Single and paired edits to a nanobody against an Arcobacter arenosus S24 family peptidase

Target, the S24 family peptidase: MKLEYIDIFDDNKTKVLIIQRDLINDEEFNEKSLFALIVDGKSMQPKILDKEVIVVDLSQKIVLDEKIYVVHFEGKMWVKKYDETSQNFISINPEFSHLVYNKDEVHIVGKVLDISR

Starting binder, a 121-residue nanobody (VHH): QVQLVESGGGSVQAGGSLRLSCAASGVTDIIYAMGWFRQAPGKQREFVAAINSFGGSTYYADSVKGRFTITRDNAKNTMYLQMDSLKPEDTAVYYCNAVLLSDSGRFEQYWGQGTQVTVSS

Predicted starting complex, target first:
């Protein structure tokens, strides 16, 4: 499948991400609600690399333990893992452990799909 | 309806400063990024600066780095460009840009009408 996205690091040019469906590890996703984003930062390394293009399912707003989401808080977006024990969104990279948000503080943009490299 | 309105343009002497503002109204979607582009007569529009909502990072064209500062007031959906140490080559029409992410997963770009910046030697 093809997803258009805006490359804000390349003069806002429209780019296309090509995804093979058999590389998507998620059991369920809504193809009509998928979009691509460029990650800015290292807070999810080594799982998600800086400047990596990720795929987000906007239809998935209910948080599940150990799943990765894009969240929005006070005009900023973040890629975070949900930890059910603490009910917080946390970074995978321990160097960014100070960036923690309770699930009630943020708006869930959508779930990041797990796609084989 | 989304509208972007620039203000703060004008004429200054070289070495002077200007502060541009871009107010976004009618925004119901998430603002993914906002930025400034400029176009001088007879030239293609070029990137100046951007601030993205993803981590709040800022980016600058090499020609303005260290002289221009982009900021955003998220509560007002307003973006600013502080332009210091202005040079005649900064003369251009400056355009505000916003990239929004709709509820249906579409990116849409919006542009202001532009504001003239003129730097005299």
């Amino acid at each position: 499948m093809k997803l258009e996205y805006i490359d804000i690091f390349d003069d806002n040019k429209t780019k296309v991400l090509i995804i093979q469906r058999d590389l998507i590890n998620d059991e369920e996703f809504n193809e009509k609600s998928l979009f691509a984003l460029i990650v800015d930062g290292k807070s999810m390394q080594p799982k998600i690399l800086d400047k990596e293009v990720i795929v987000v399912d906007l239809s998935q707003k209910i948080v599940l333990d150990e799943k990765i989401y894009v969240v929005h808080f006070e005009g900023k977006m973040w890629v975070k893992k949900y930890d059910e024990t603490s009910q917080n969104f946390i970074s995978i990279n321990p160097e960014f452990s100070h960036l923690v948000y309770n699930k009630d503080e943020v708006h869930i943009v959508g779930k990041v799909l797990d796609i084989s490299r | 309806q989304v509208q972007l309105v620039e203000s703060g343009g004008g004429s200054v002497q070289a070495g002077g400063s200007l502060r541009l503002s871009c107010a976004a109204s009618g925004v119901t979607d998430i603002i993914y990024a906002m930025g400034w582009f400029r176009q001088a007569p007879g030239k293609q529009r070029e990137f100046v600066a951007a601030i993205n909502s993803f981590g709040g990072s800022t980016y600058y064209a090499d020609s303005v780095k260290g002289r221009f500062t982009i900021t955003r007031d998220n509560a007002k959906n307003t973006m600013y460009l502080q332009m210091d140490s202005l040079k005649p080559e900064d003369t251009a029409v400056y355009y505000c840009n916003a990239v929004l992410l709709s509820d249906s997963g579409r990116f849409e770009q919006y542009w202001g009408q532009g504001t003239q910046v003129t730097v005299s030697s």

The site comprised target strands bearing the hydrophobic Ile6, Phe35, Leu37 and Met77 and the polar Asn12, together with loops bearing Ile8, Phe9 and Asp40. In the starting binder, CDR1 lay against target Ile8, Leu37 and Met77, CDR2 met target Asp40 and Met77, and CDR3 covered target Ile6, Asn12 and Phe35. Residues are numbered sequentially along each chain, not by an antibody scheme.

All structures and binding effects were computed, and none was measured. Each variant was built on, and compared with, the best design at that point, termed the reference.

(1) With Leu101→Val in place, the target was predicted to be engaged less well than by the starting design. Leu101 in CDR3 had packed against target Phe35, whereas the variant could not be placed reliably on the target. The shorter valine may have fallen short of the ring, although no dependable structure showed this.

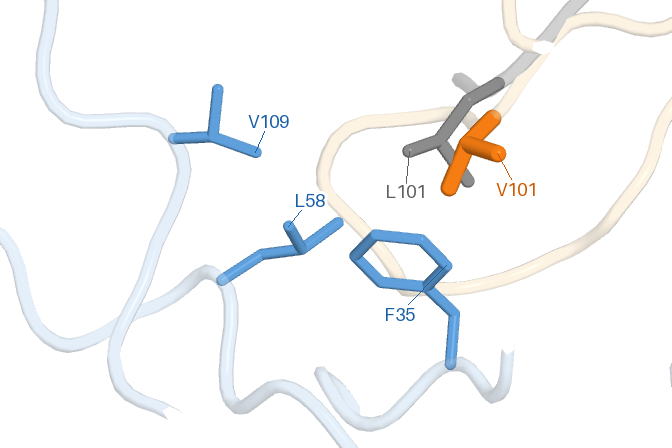
Leu101→Val beside target Phe35, Leu58 and Val109, with the old side chain in gray, the new one in orange and target residues in blue. Each close-up shows one of several predicted models, with close polar atoms joined by dashes; some don't hold up in repeat predictions, and the text doesn't count them.

(2) For Tyr32→Arg + Phe54→Ser, predicted binding suffered severely. Tyr32 in CDR1 had rested on target Ile8, Leu37 and Met77 and hydrogen-bonded to the Ile38 backbone, while Phe54 in CDR2 had contacted target Leu37, Asp40, Met77 and Val79. No trustworthy binding mode emerged. Replacing aromatic rings with a charged and a small polar side chain probably suited this largely hydrophobic surface poorly, but the edits were not separated.

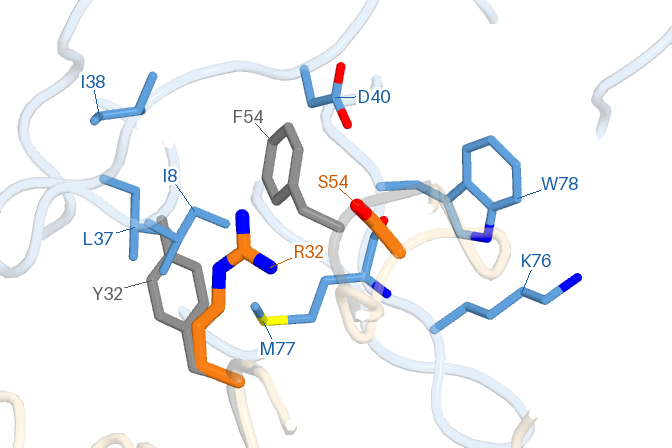
Tyr32→Arg + Phe54→Ser laid onto the earlier design's pose, near target Ile8, Leu37, Asp40 and Met77.

(3) The Val99→Ile + Gln109→Lys pair boosted predicted affinity. In CDR3, the larger Ile99 kept valine's contact with target Ile6 and also reached Asn12. Lys109 retained glutamine's hydrogen bond to the target Asn12 backbone and added another to Thr14. Either longer side chain may have supplied the gain, which came even though binder Tyr32 lost its bond to the target Ile38 backbone. Both edits were carried forward.

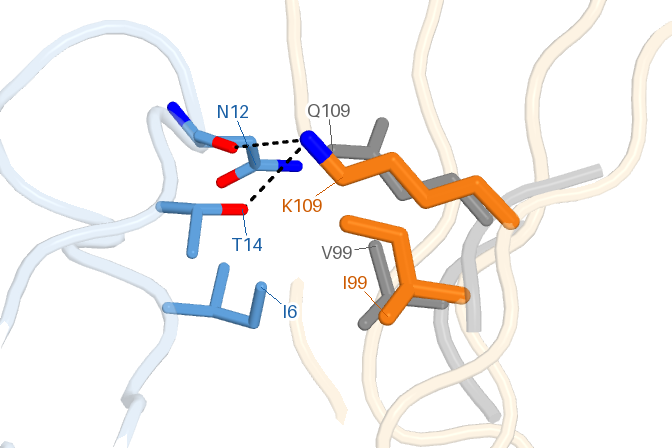
Val99→Ile + Gln109→Lys with target Ile6, Asn12 and Thr14.

(4) What Ala50→Pro produced was tighter predicted binding. This CDR2 residue had only grazed target Asn12, and proline added merely a glancing contact with Ile8. Elsewhere, binder Tyr32 regained its bond to the target Ile38 backbone, and the binder Met34 backbone bonded to target Asn12, although some CDR2 contacts lapsed. Proline restricts backbone motion, so it may have acted by positioning other residues. This variant became the reference.

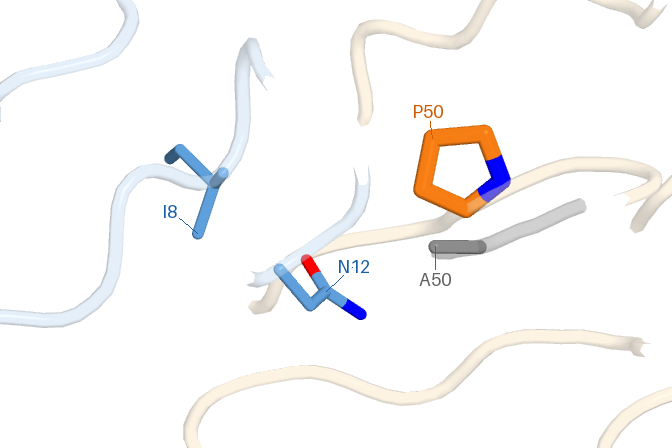
Ala50→Pro with target Ile8 and Asn12.

(5) With Asn52→Ile + Phe107→Trp in place, modelled engagement was far poorer than for the reference. Asn52 in CDR2 had packed against target Ile8 and hydrogen-bonded to Asp40; isoleucine, which has no side-chain donor, kept only the Ile8 contact. In CDR3, Phe107 had lain on target Tyr5 and Ile6, while tryptophan spread over Glu4, Ile6, Phe35 and Leu37 and bonded to the Glu4 backbone. A looser hold on target Asp40 plausibly outweighed this broader coverage, though neither edit was tested alone.

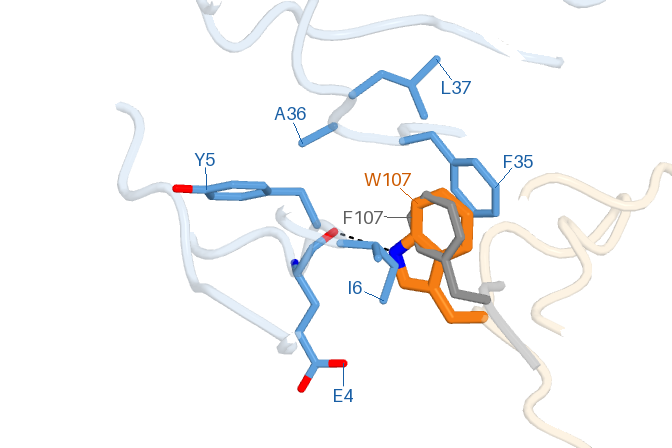
Phe107→Trp with target Glu4, Tyr5, Ile6, Phe35 and Leu37.

(6) In the case of Phe107→Arg, computed binding suffered. Arginine gave up the contact with target Tyr5, kept Ile6, reached Phe35, and formed a salt bridge and a backbone hydrogen bond with Glu4. These apparently favorable contacts did not explain the decline. One possibility was the cost of stripping water from a charged group beside hydrophobic residues.

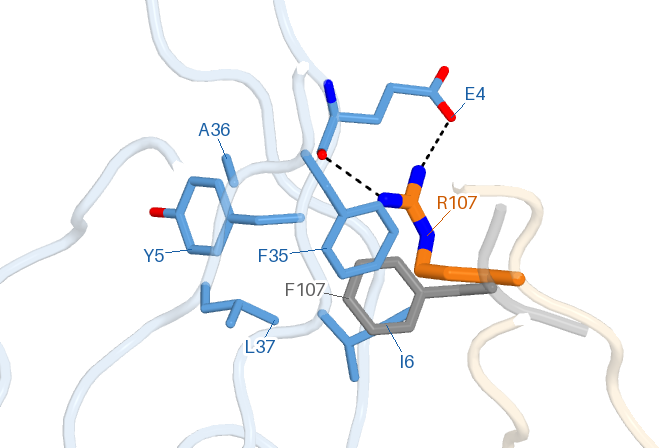
Phe107→Arg with target Glu4, Tyr5, Ile6 and Phe35.

(7) The Pro50→Ala + Phe107→Trp pair left predicted affinity about the same. Trp107 kept phenylalanine's contacts with target Tyr5 and Ile6 and added Glu4, Phe35 and Leu37. Ala50 no longer brushed target Ile8, and binder backbone bonds to target Asn12 and Asp40 disappeared. Since proline had helped earlier, tryptophan may have offset its removal, which would also point to Ile52 as the liability in variant 5. The reference kept Pro50 and Phe107.

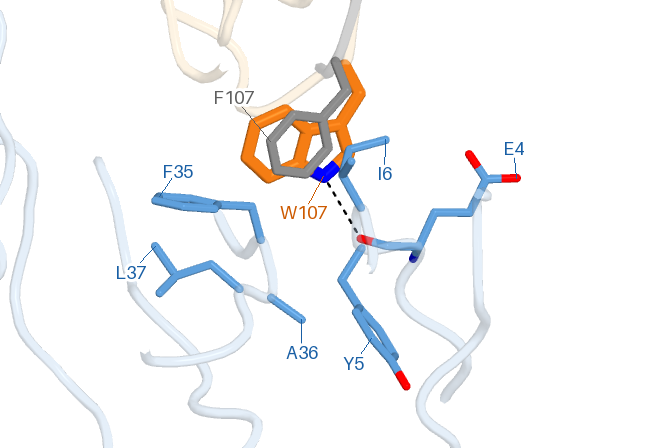
Phe107→Trp among target Glu4 to Ile6 and Phe35 to Leu37.

(8) Asn52→Glu + Gly55→Lys produced much weaker predicted binding. Both edits lay in CDR2, facing target Asp40. Glu52 replaced asparagine's hydrogen bond to that residue with a nearby negative charge, and Lys55 exchanged glycine's backbone-to-backbone bond for a salt bridge. The binder Gly56 backbone also lost its bond to target Asp40. Charge repulsion and a disturbed hydrogen-bond network were both plausible causes, and their shares could not be assigned.

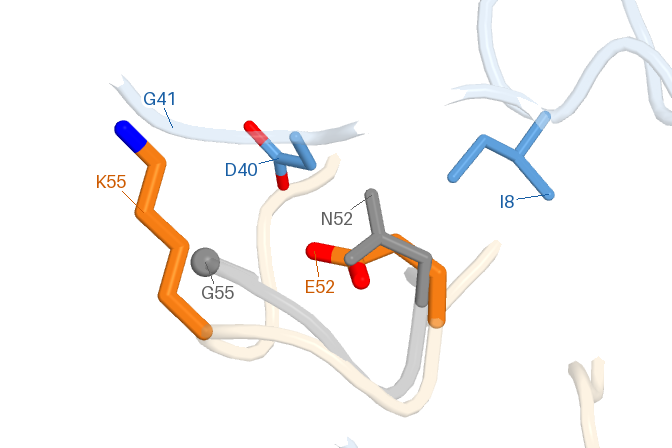
Asn52→Glu + Gly55→Lys with target Ile8, Asp40 and Gly41.

(9) With Gly105→Ser in place, the target was predicted to be engaged about as well as by the reference. Gly105 in CDR3 had made only marginal contact with target Phe35 and Leu58. Serine hydrogen-bonded to the target Leu34 backbone, while binder Gly56 lost its bond to target Asp40. The changes may have cancelled, or the new bond may simply have replaced one to water. The edit was not retained.

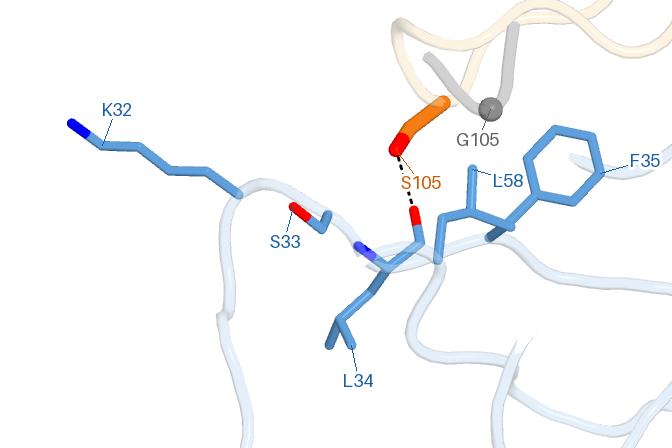
Gly105→Ser with target Leu34, Phe35 and Leu58.

(10) For Gly55→Tyr, modelled binding suffered greatly. The new ring packed against target Trp78, but glycine's backbone-to-backbone bond with target Asp40 was lost, as was the bond from binder Met34 to target Asn12. Accommodating the ring may have drawn the CDR2 backbone out of position, at a cost that aromatic packing did not repay.

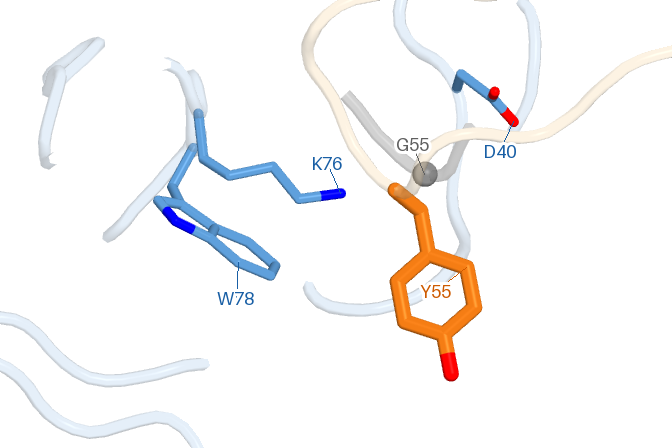
Gly55→Tyr with target Asp40, Lys76 and Trp78.

(11) The Leu101→Tyr edit severely compromised predicted affinity. Tyrosine preserved leucine's contact with target Phe35 and extended to Leu58, Met77 and Val109, so the contacts alone did not account for the loss. A rigid ring with a polar hydroxyl may have fitted this hydrophobic patch badly. Together with the valine result, this suggested a narrow preference for leucine's size and shape.

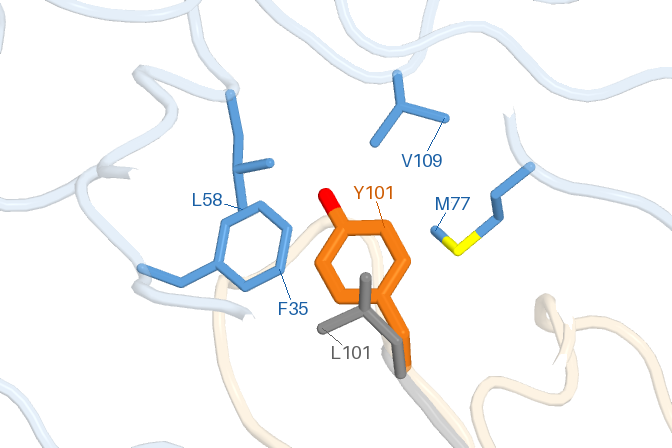
Leu101→Tyr with target Phe35, Leu58, Met77 and Val109.

(12) What Gly56→Phe + Leu101→Ile produced was far weaker computed binding. Phe56 in CDR2 maintained the backbone bond to target Asp40, and Ile101 still met target Phe35, although binder Met34 lost its bond to target Asn12. Such modest changes did little to explain so large a decline. Loss of glycine's flexibility or the different branching of isoleucine could have introduced strain.

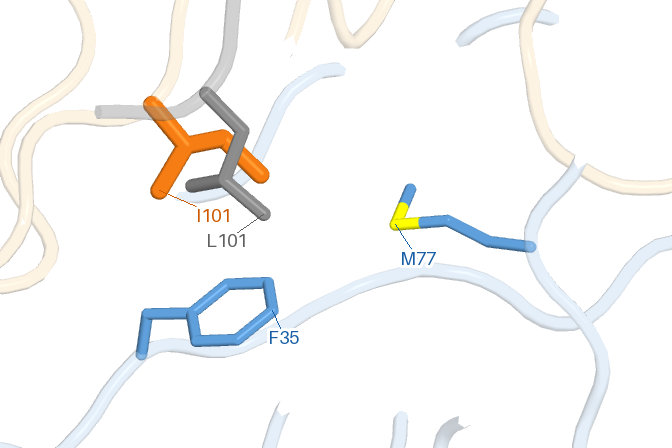
Leu101→Ile with target Phe35 and Met77.

(13) With Gly55→Glu in place, the target was predicted to be engaged better than by the reference. Unlike lysine and tyrosine at this position, glutamate preserved the backbone-to-backbone bond with target Asp40, and it also packed against Asp40 and Gly41. Binder framework residue Asn74 gained contact with target Lys76. Added packing with that bond intact apparently outweighed the like charge brought close to target Asp40. The edit was carried forward.

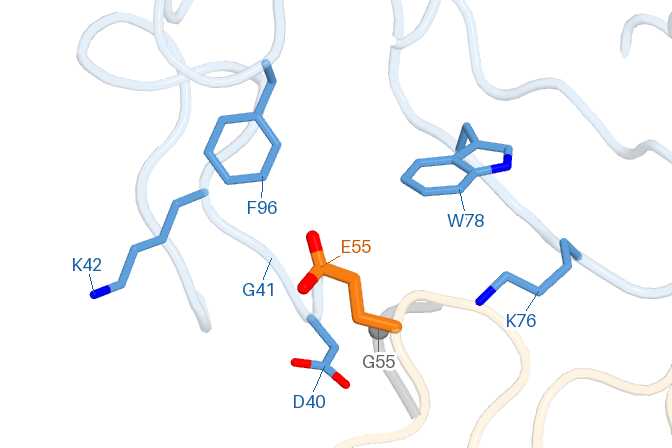
Gly55→Glu with target Asp40, Gly41, Lys42 and Lys76.

(14) In the case of Pro50→Met, predicted binding suffered. Methionine packed against target Ile8 and Phe9, where proline had only skimmed Ile8 and Asn12. Other contacts shifted, and the losses included binder Tyr32 on target Ile6 and binder Asn52 packing on target Asp40. This was consistent with position 50 contributing more through local geometry than through direct contact. Proline was retained.

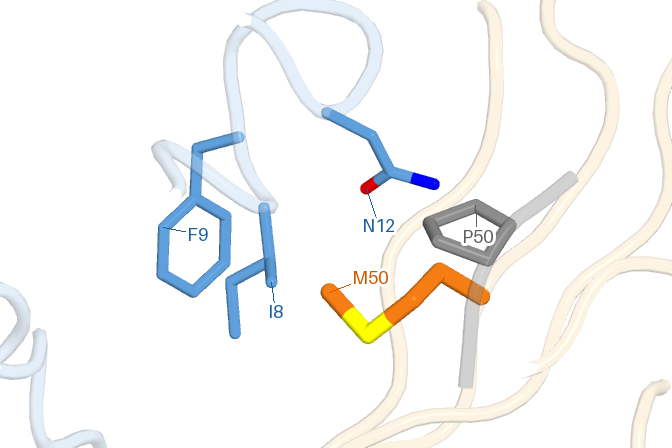
Pro50→Met with target Ile8, Phe9 and Asn12.

(15) The Tyr59→Phe + Leu101→Gln pair sharply compromised computed affinity. Tyr59 in CDR2 had packed against target Phe9 and hydrogen-bonded to Asp11 and the Asp10 backbone. Phenylalanine, lacking the hydroxyl, made none of these bonds and scarcely reached target Ile8 and Phe9. Gln101 stayed on target Phe35 but placed a polar amide there, and binder Glu55 lost its backbone bond to target Asp40. Either edit could have been responsible.

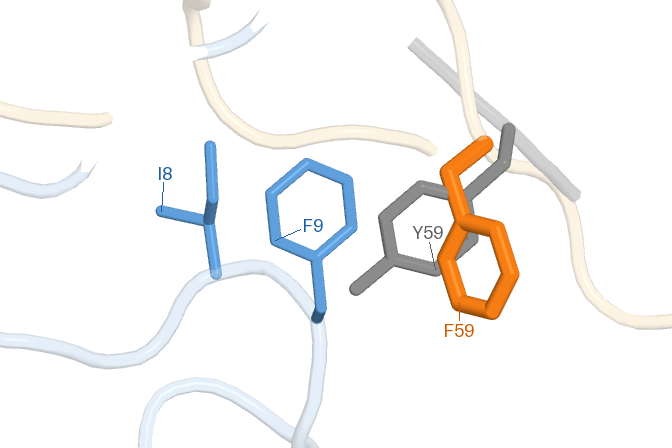
Tyr59→Phe with target Ile8 and Phe9, the old binder laid onto the new pose.

(16) Leu101→Asp + Ser102→Gly produced much weaker predicted binding. In the reference, Leu101 lay on target Phe35, and its CDR3 neighbor Ser102 had no consistent target contact. The variant's position on the target was too uncertain for contacts to be assigned. A carboxylate would be expected to suit the hydrophobic patch poorly, and glycine may also have loosened the loop.

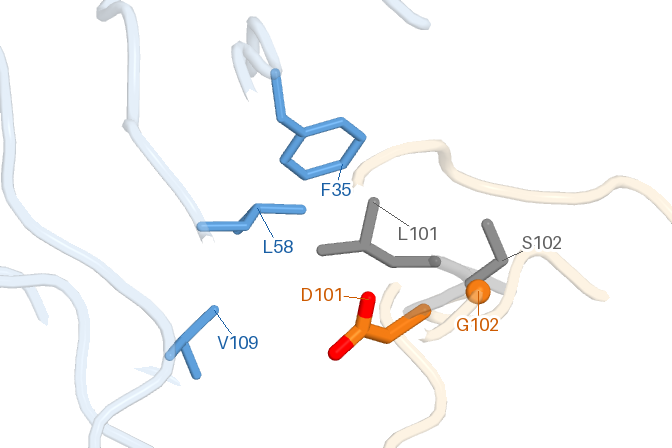
Leu101→Asp + Ser102→Gly with target Phe35, Leu58 and Val109.

(17) With Ser57→Pro in place, modelled engagement fell far below that of the reference. Ser57 in CDR2 had hydrogen-bonded to target Asp40 through both backbone and side chain. Proline has neither an amide hydrogen nor a hydroxyl, and it retained only a faint contact. Removal of these donors was the likely cause, perhaps compounded by loss of the bond from binder Tyr32 to the target Ile38 backbone.

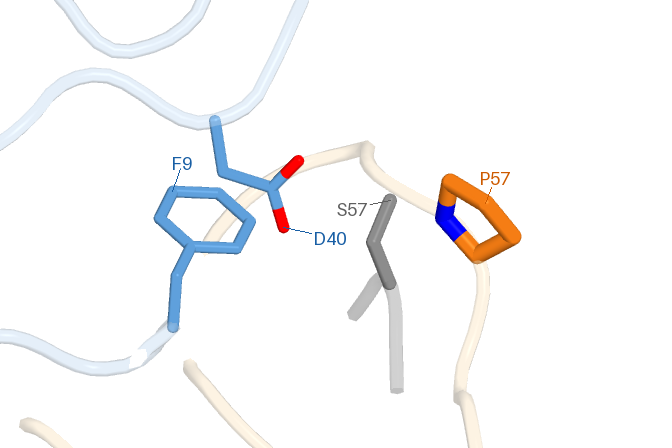
Ser57→Pro with target Phe9 and Asp40.

(18) For Asn52→His, predicted binding suffered heavily. Histidine remained on target Ile8 and bonded to its backbone, but gave up asparagine's packing and hydrogen bond with target Asp40. Binder Phe54 also lost contact with target Lys76 and Trp78. Every replacement of Asn52 had removed the Asp40 bond and fared much worse, and this single edit gave the clearest indication that the small amide mattered.

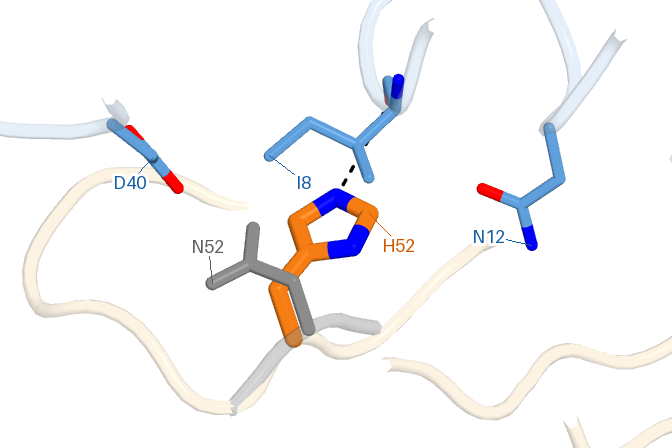
Asn52→His with target Ile8, Asn12 and Asp40.

The best design overall was variant 13, which carried Ala50→Pro + Gly55→Glu + Val99→Ile + Gln109→Lys. It was predicted to bind far better than the starting design, and its interface was modelled with confidence.

Final sequence: QVQLVESGGGSVQAGGSLRLSCAASGVTDIIYAMGWFRQAPGKQREFVAPINSFEGSTYYADSVKGRFTITRDNAKNTMYLQMDSLKPEDTAVYYCNAILLSDSGRFEKYWGQGTQVTVSS

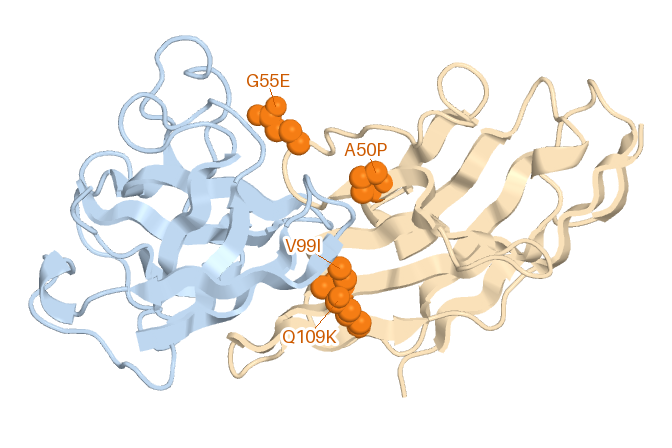
The whole final complex, with the target in pale blue, the binder in pale orange and side chains that differ from the start as orange spheres.

Taken together, the predictions favored a binder whose CDR2 surrounded target Asp40 with hydrogen bonds, from the Asn52 and Ser57 side chains and the backbone of residues 55 to 57. Glutamate was preferred at binder position 55 and proline at 50. Across the hydrophobic strands, the favored binder kept aromatic Tyr32 and Phe54, which were tested only together, leucine at 101 against target Phe35, and phenylalanine or possibly tryptophan at 107. Along target Phe9 to Thr14, it retained the hydroxyl-bearing Tyr59 and gained from the longer Ile99 and Lys109 as a pair.

The predictions argued against removing donors to target Asp40, replacing binder Leu101 with a smaller, bulkier or polar residue, and placing tyrosine at binder position 55, methionine at 50 or arginine at 107. Additional contacts often accompanied weaker predicted binding, so the computed preference was for side chains that matched the local surface and left the Asp40 hydrogen bonds intact.